Engineer: The target is a predicted ester cyclase from Staphylococcus: MKNRKELIKAFYKLIENEDYEELKTFCHDDFVFYPQIDTPYYGVEGLKVSEGKNFAAFPDFKMPVKEIILGNNNSAAVYLTFEGKHTGTPFNGVRPNGKHVRFSLMMLLKFKDNKIVEKIACRCQ

The starting nanobody, numbered sequentially along its chain, is: QLQLVESGGGLVQAGGSMRLSCAASRNADLVYMGWHRQAPGKQRELVAKIIFAVTFYADSVKGRFTISRDNTKNTVYLQMNSLKVEDTAVYYCAAGRGGSKKYYWGQGTQVTVSS

In silico complex, binder last:
Amino acid sequence: MKNRKELIKAFYKLIENEDYEELKTFCHDDFVFYPQIDTPYYGVEGLKVSEGKNFAAFPDFKMPVKEIILGNNNSAAVYLTFEGKHTGTPFNGVRPNGKHVRFSLMMLLKFKDNKIVEKIACRCQ
Amino acid sequence: QLQLVESGGGLVQAGGSMRLSCAASRNADLVYMGWHRQAPGKQRELVAKIIFAVTFYADSVKGRFTISRDNTKNTVYLQMNSLKVEDTAVYYCAAGRGGSKKYYWGQGTQVTVSS
């Protein structure tokens, strides 16, 4: 990919915008999201289901990209944060309390045919 | 309220070049801008789109068409080179804002490629 960092930035901005139709342009047909090892969410529809829980709990949910490290084997590591004010639905058994949440995440992205084929989350706590 | 105005269409001979422009009437945070076309008797199809800084092209136009945008003028361009008779269509500008599923469409501009 000639401009892979820009592709990754656009991908996360589309997630923040809940623009899953345009997101399909960036994803391989075999795309899978792993929020945890061995826990697959298949396709962009699976990602939508998983991310939808975040937007339901945090209507202003954002995932600012802090750093992108491109790998040699069609891979990339993305350092980013999960941010939002808990004003929506319950989240992890906690009722909305109006508090801001902010924590770091690492994502491993794998590419096939210049499209994202895997998105694997690693939470830093 | 957001209006898209296309310009630059017309008649061109096969092998020639043409540049289309599309200006947004308001300063909007446009995430998506693109060009679609509809030939007589056919469905409207994507030609090219730009999402933030990332460009995408239909296979039929790769290597011949270039999409670009000027964010200071809220304008998207389509440079069409090596035109073929098959490129004859009405070309429509499309745009979308961040966080919205609504697309805005221009009224279209005719491109006619003669042999």

Analyst: All effects on binding are estimated from structures that are themselves modeled, and none has been tested experimentally.

Engineer: Should V54R, in the binder's CDR2, be avoided?

Analyst: Yes, predicted binding drops sharply. Valine rests against target E6 and F26, whereas arginine leaves the model without a reliable binding mode. A long, charged side chain probably suits this partly nonpolar spot poorly. The starting design remains the reference.

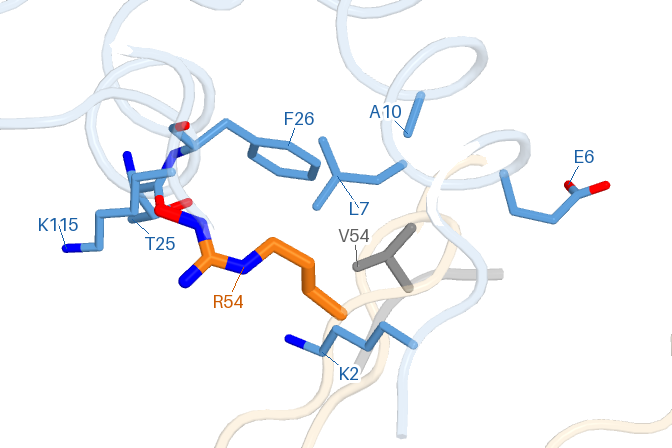
V54R near target E6, L7 and F26, with the old side chain gray, the new one orange and target residues blue. Only one of the repeated predictions is pictured each time, with dashes for its possible hydrogen bonds; the discussion ignores those that don't recur across predictions.

Engineer: Is binding diminished in the CDR3 variant G99Q?

Analyst: No, it is predicted to be about the same. Glutamine lies against target N17, which glycine only grazes, but the added contact brings no clear benefit. Glycine stays.

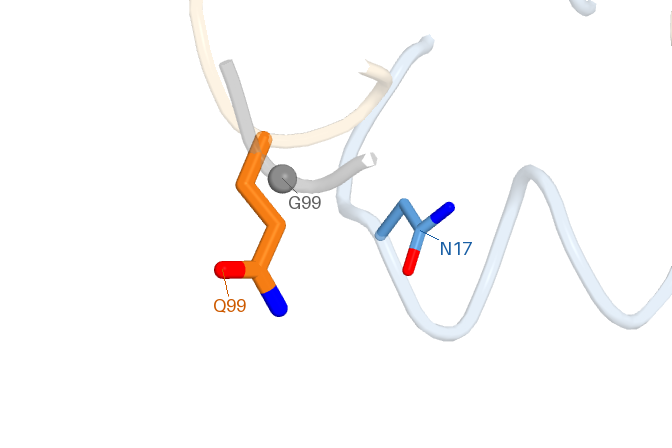
G99Q beside target N17.

Engineer: Where does G96K, also in CDR3, land relative to the reference?

Analyst: Above it in the predictions. Glycine has no lasting target contact, while lysine forms salt bridges with target D19 and E22 and packs against E22. Complementing this acidic patch likely explains the gain. This variant becomes the reference.

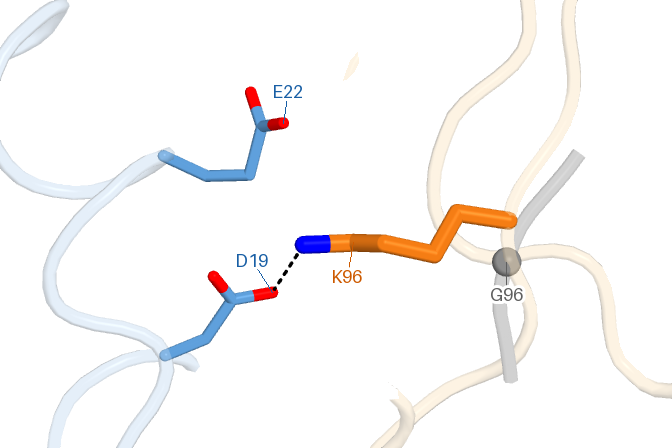
G96K with target D19 and E22.

Engineer: True or false: I51T in CDR2 would outperform the reference.

Analyst: False, it is expected to underperform. Both side chains touch target L14, E22 and F26. Threonine adds a hydrogen bond to E22, but binder K96 stops packing there. Isoleucine's larger nonpolar surface seems more valuable, and it stays.

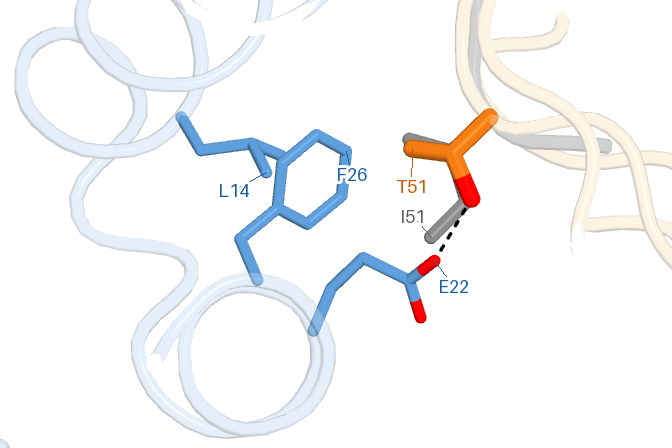
I51T with target L14, E22 and F26.

Engineer: Should G98D in CDR3 be avoided?

Analyst: No, it boosts predicted binding and is carried forward. Glycine only brushes target N17; aspartate packs against target K13 and forms a salt bridge, plausibly anchoring the loop. Binder V31 also reaches K13, and the binder's G99 backbone hydrogen-bonds to N17. Binder F52 trades target L14 for K9.

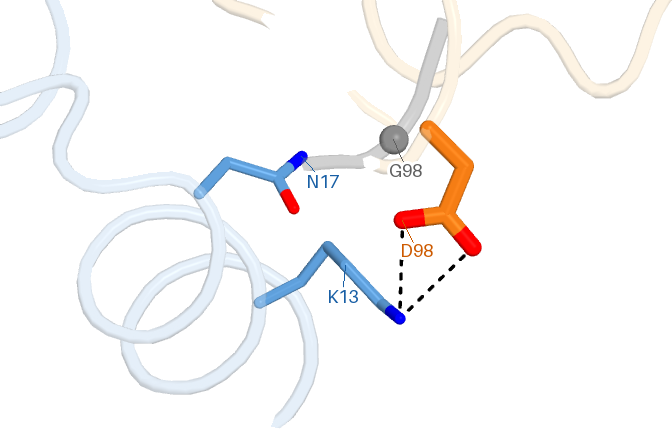
G98D near target K13 and N17, with the old binder overlaid on the new pose.

Engineer: Is binding diminished by T55P in CDR2?

Analyst: No, it is essentially undiminished in the model. Neither residue makes steady contact with the target, which fits the tie. The reference keeps threonine.

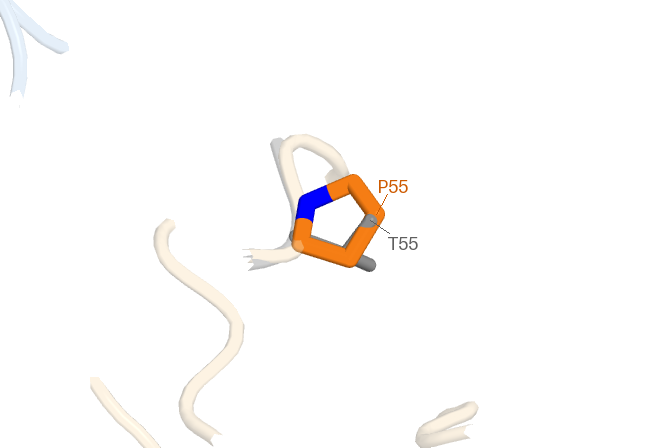
T55P, with no target residue close enough to show.

Engineer: Where does V54K land?

Analyst: Far below the reference in predicted binding. Valine sits against target E6, L7 and F26, and the lysine variant cannot be placed with confidence. As with arginine, a charge beside these hydrophobic residues may be the trouble.

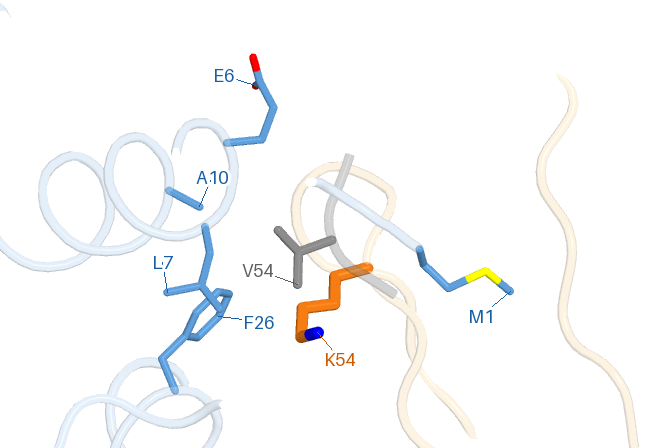
V54K near target E6, L7 and F26.

Engineer: True or false: K49H with V54F, both in CDR2, would beat the reference.

Analyst: False, the pair is predicted to do far worse. Histidine keeps lysine's hydrogen bond to target T25 but loses the packing there and the salt bridge to target E22. Phenylalanine retains valine's partners and adds target A10, while packing on target K9 and K13 recedes elsewhere. Lost charge or added bulk could be responsible; the effects cannot be separated.

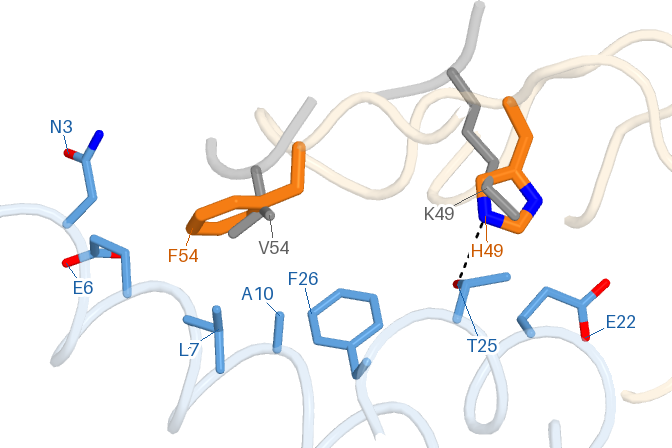
K49H and V54F with target E6, A10, E22, T25 and F26.

Engineer: Should Y32A in CDR1, combined with K96H, be avoided?

Analyst: Yes, computed binding falls steeply. In the reference, both binder residues lean on target E22, and K96 pairs with the charges of target D19 and E22. The variant yields no trustworthy pose. It probably loses its hold on the acidic patch, though neither mutation can be blamed alone.

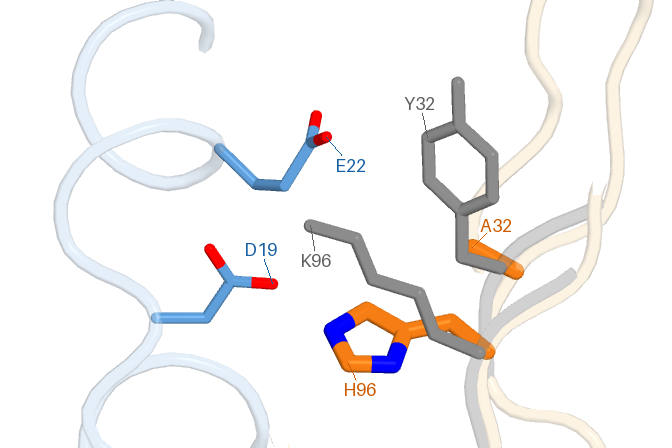
Y32A and K96H near target D19 and E22, with the variant overlaid on the earlier pose.

Engineer: Is binding diminished in the D98A variant?

Analyst: Yes, according to the model. Alanine only skims target N17 and D19, giving up the packing and salt bridge with target K13. Binder K49 also loses its bridge to target E22. Those missing charge pairs likely explain the decline.

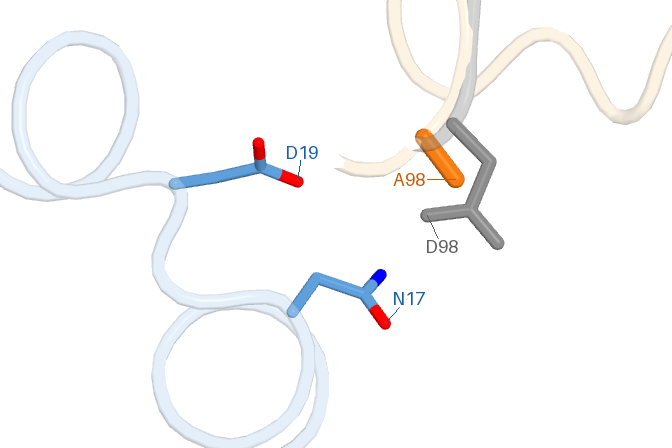
D98A near target N17 and D19, with the old binder overlaid on the new pose.

Engineer: Where does D98E with G99Y land?

Analyst: Far below the reference, by prediction. Glutamate preserves the salt bridge to target K13, but neither it nor binder V31 packs there. Tyrosine keeps the backbone bond to target N17 and adds a hydrogen bond to target E16. Either larger side chain might disturb the loop's fit.

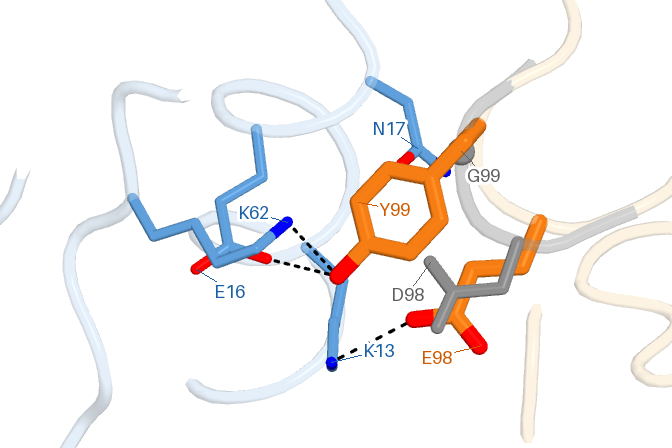
D98E and G99Y with target K13, E16 and N17.

Engineer: True or false: D98H would outperform the reference.

Analyst: False, it is expected to underperform badly. Histidine loses aspartate's hold on target K13 and scarcely reaches target N17, and binder G99 loses its backbone bond to N17. This suggests aspartate also supports neighboring contacts.

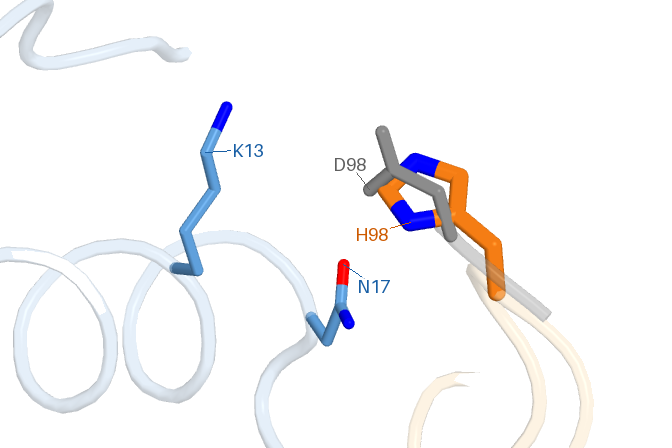
D98H with target K13 and N17.

Engineer: Should G99T be avoided?

Analyst: Yes, predicted binding drops. The backbone bond to target N17 disappears, threonine finds no steady partner, and binder V31 and D98 stop packing against target K13. Branching close to the backbone may distort the loop. The reference is unchanged.

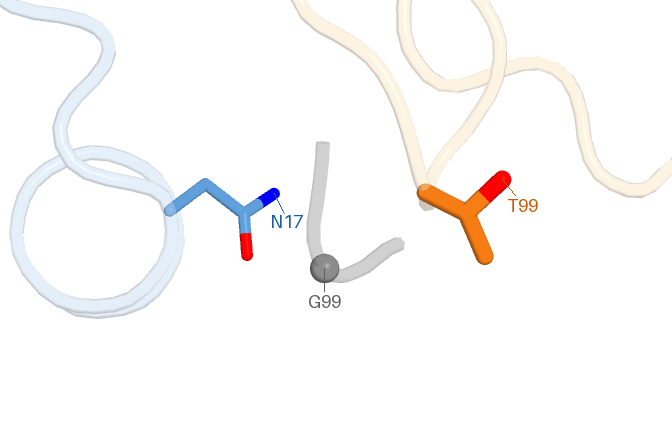
G99T beside target N17.

Engineer: Is binding diminished by F52L in CDR2 together with Y103T in CDR3?

Analyst: No, it is predicted to be enhanced, and both mutations enter the reference. Leucine keeps phenylalanine's contacts with target A10 and K13 but drops K9. Threonine gives up tyrosine's hydrogen bond to target E22, and binder K101 loses one to the target's E18 backbone. These losses don't explain the gain, and neither mutation can take individual credit.

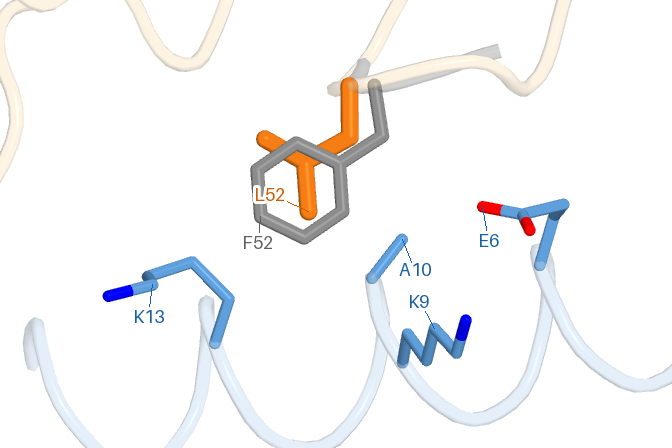
F52L with target K9, A10 and K13.

Engineer: Where does G99H land against that reference?

Analyst: On par in the predictions, so glycine stays. Histidine retains the backbone bond to target N17 and adds packing on target K62. However, binder D98 comes close to the like charge of target E16, possibly offsetting any benefit.

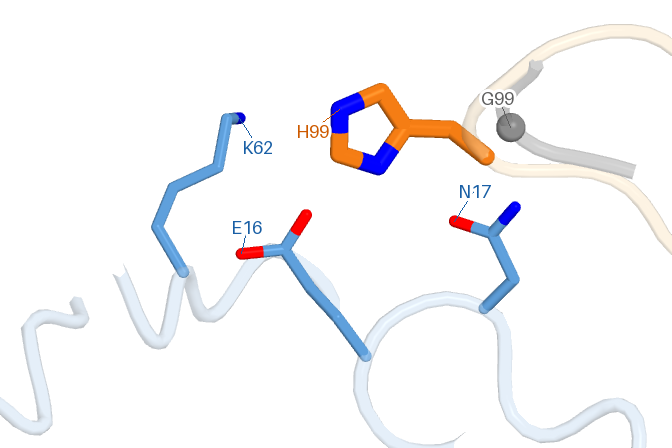
G99H with target E16, N17 and K62.

Engineer: True or false: Y32N would outperform the reference.

Analyst: False, modeled binding is weaker. Asparagine replaces tyrosine's packing against target E22 with a hydrogen bond. The ring's broad surface seems worth more than a polar contact that competes with water.

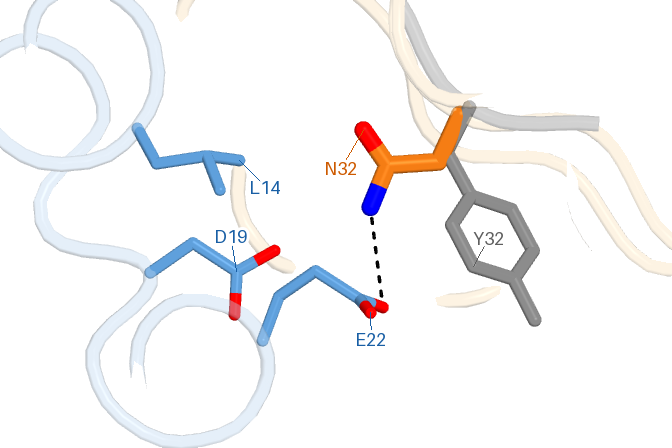
Y32N near target L14, D19 and E22.

Engineer: Should V54M be avoided?

Analyst: Not necessarily; it is predicted to be neutral. Methionine covers target E6, L7 and F26 as valine does, suggesting that extra length is tolerable in a flexible, nonpolar side chain. Valine stays.

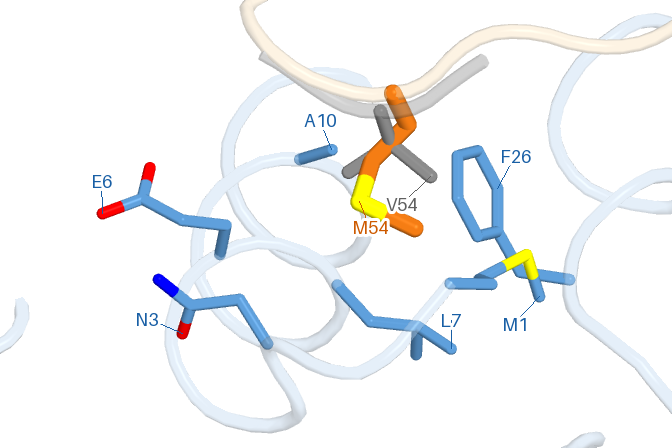
V54M with target E6, L7 and F26.

Engineer: Is binding diminished in the D98F variant?

Analyst: Yes, greatly, in the model. Phenylalanine still lies against target K13 but loses aspartate's salt bridge to it and hydrogen bond to target N17. Binder V31 also leaves K13. Packing alone appears insufficient here.

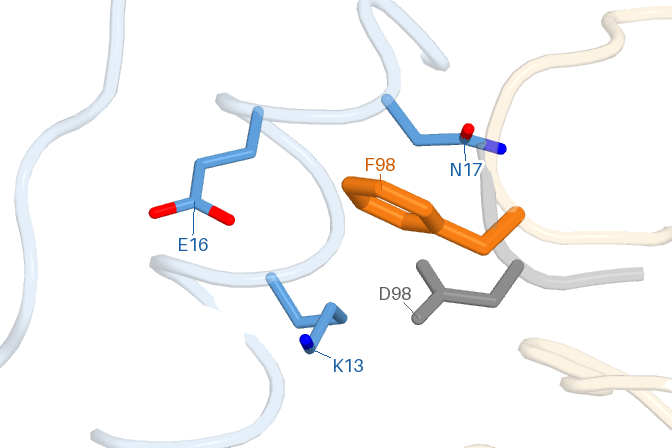
D98F with target K13, E16 and N17.

Engineer: Which design comes out best overall?

Analyst: The one carrying F52L, G96K, G98D and Y103T, predicted to bind far better than the start, with a confidently modeled interface: QLQLVESGGGLVQAGGSMRLSCAASRNADLVYMGWHRQAPGKQRELVAKIILAVTFYADSVKGRFTISRDNTKNTVYLQMNSLKVEDTAVYYCAAKRDGSKKTYWGQGTQVTVSS

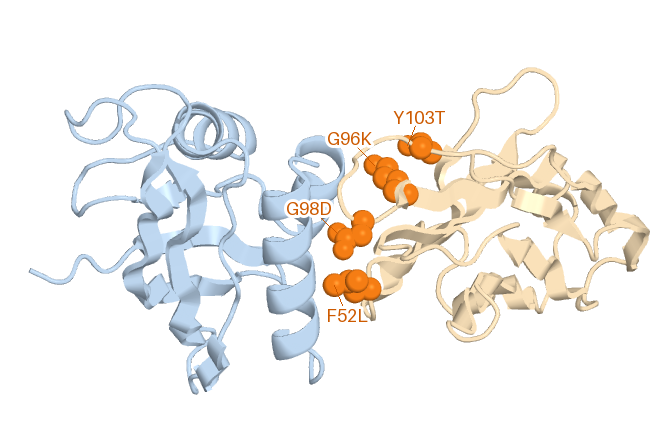
The final complex, with the target pale blue, the binder pale orange and side chains that differ from the start as orange spheres.

Engineer: What does this target want from a binder?

Analyst: The predictions favor a largely nonpolar CDR2 against the target's helices. Binder I51, V54 and F56 gather around target F26, while binder L52 covers target A10 and K13, though leucine's advantage appears only in combination with Y103T.

Around that core they favor matched charges: binder K96 for target D19 and E22, with binder K49 and the Y32 ring also engaging E22, and binder D98 for both packing and a salt bridge at target K13. Glycine or histidine at binder position 99 preserves the backbone bond to target N17.

On the binder, they argue against positive charge at 54, threonine at 51 or 99, asparagine at 32, and replacing the aspartate at 98. An added hydrogen bond is no guarantee of better predicted binding when packing is lost with it.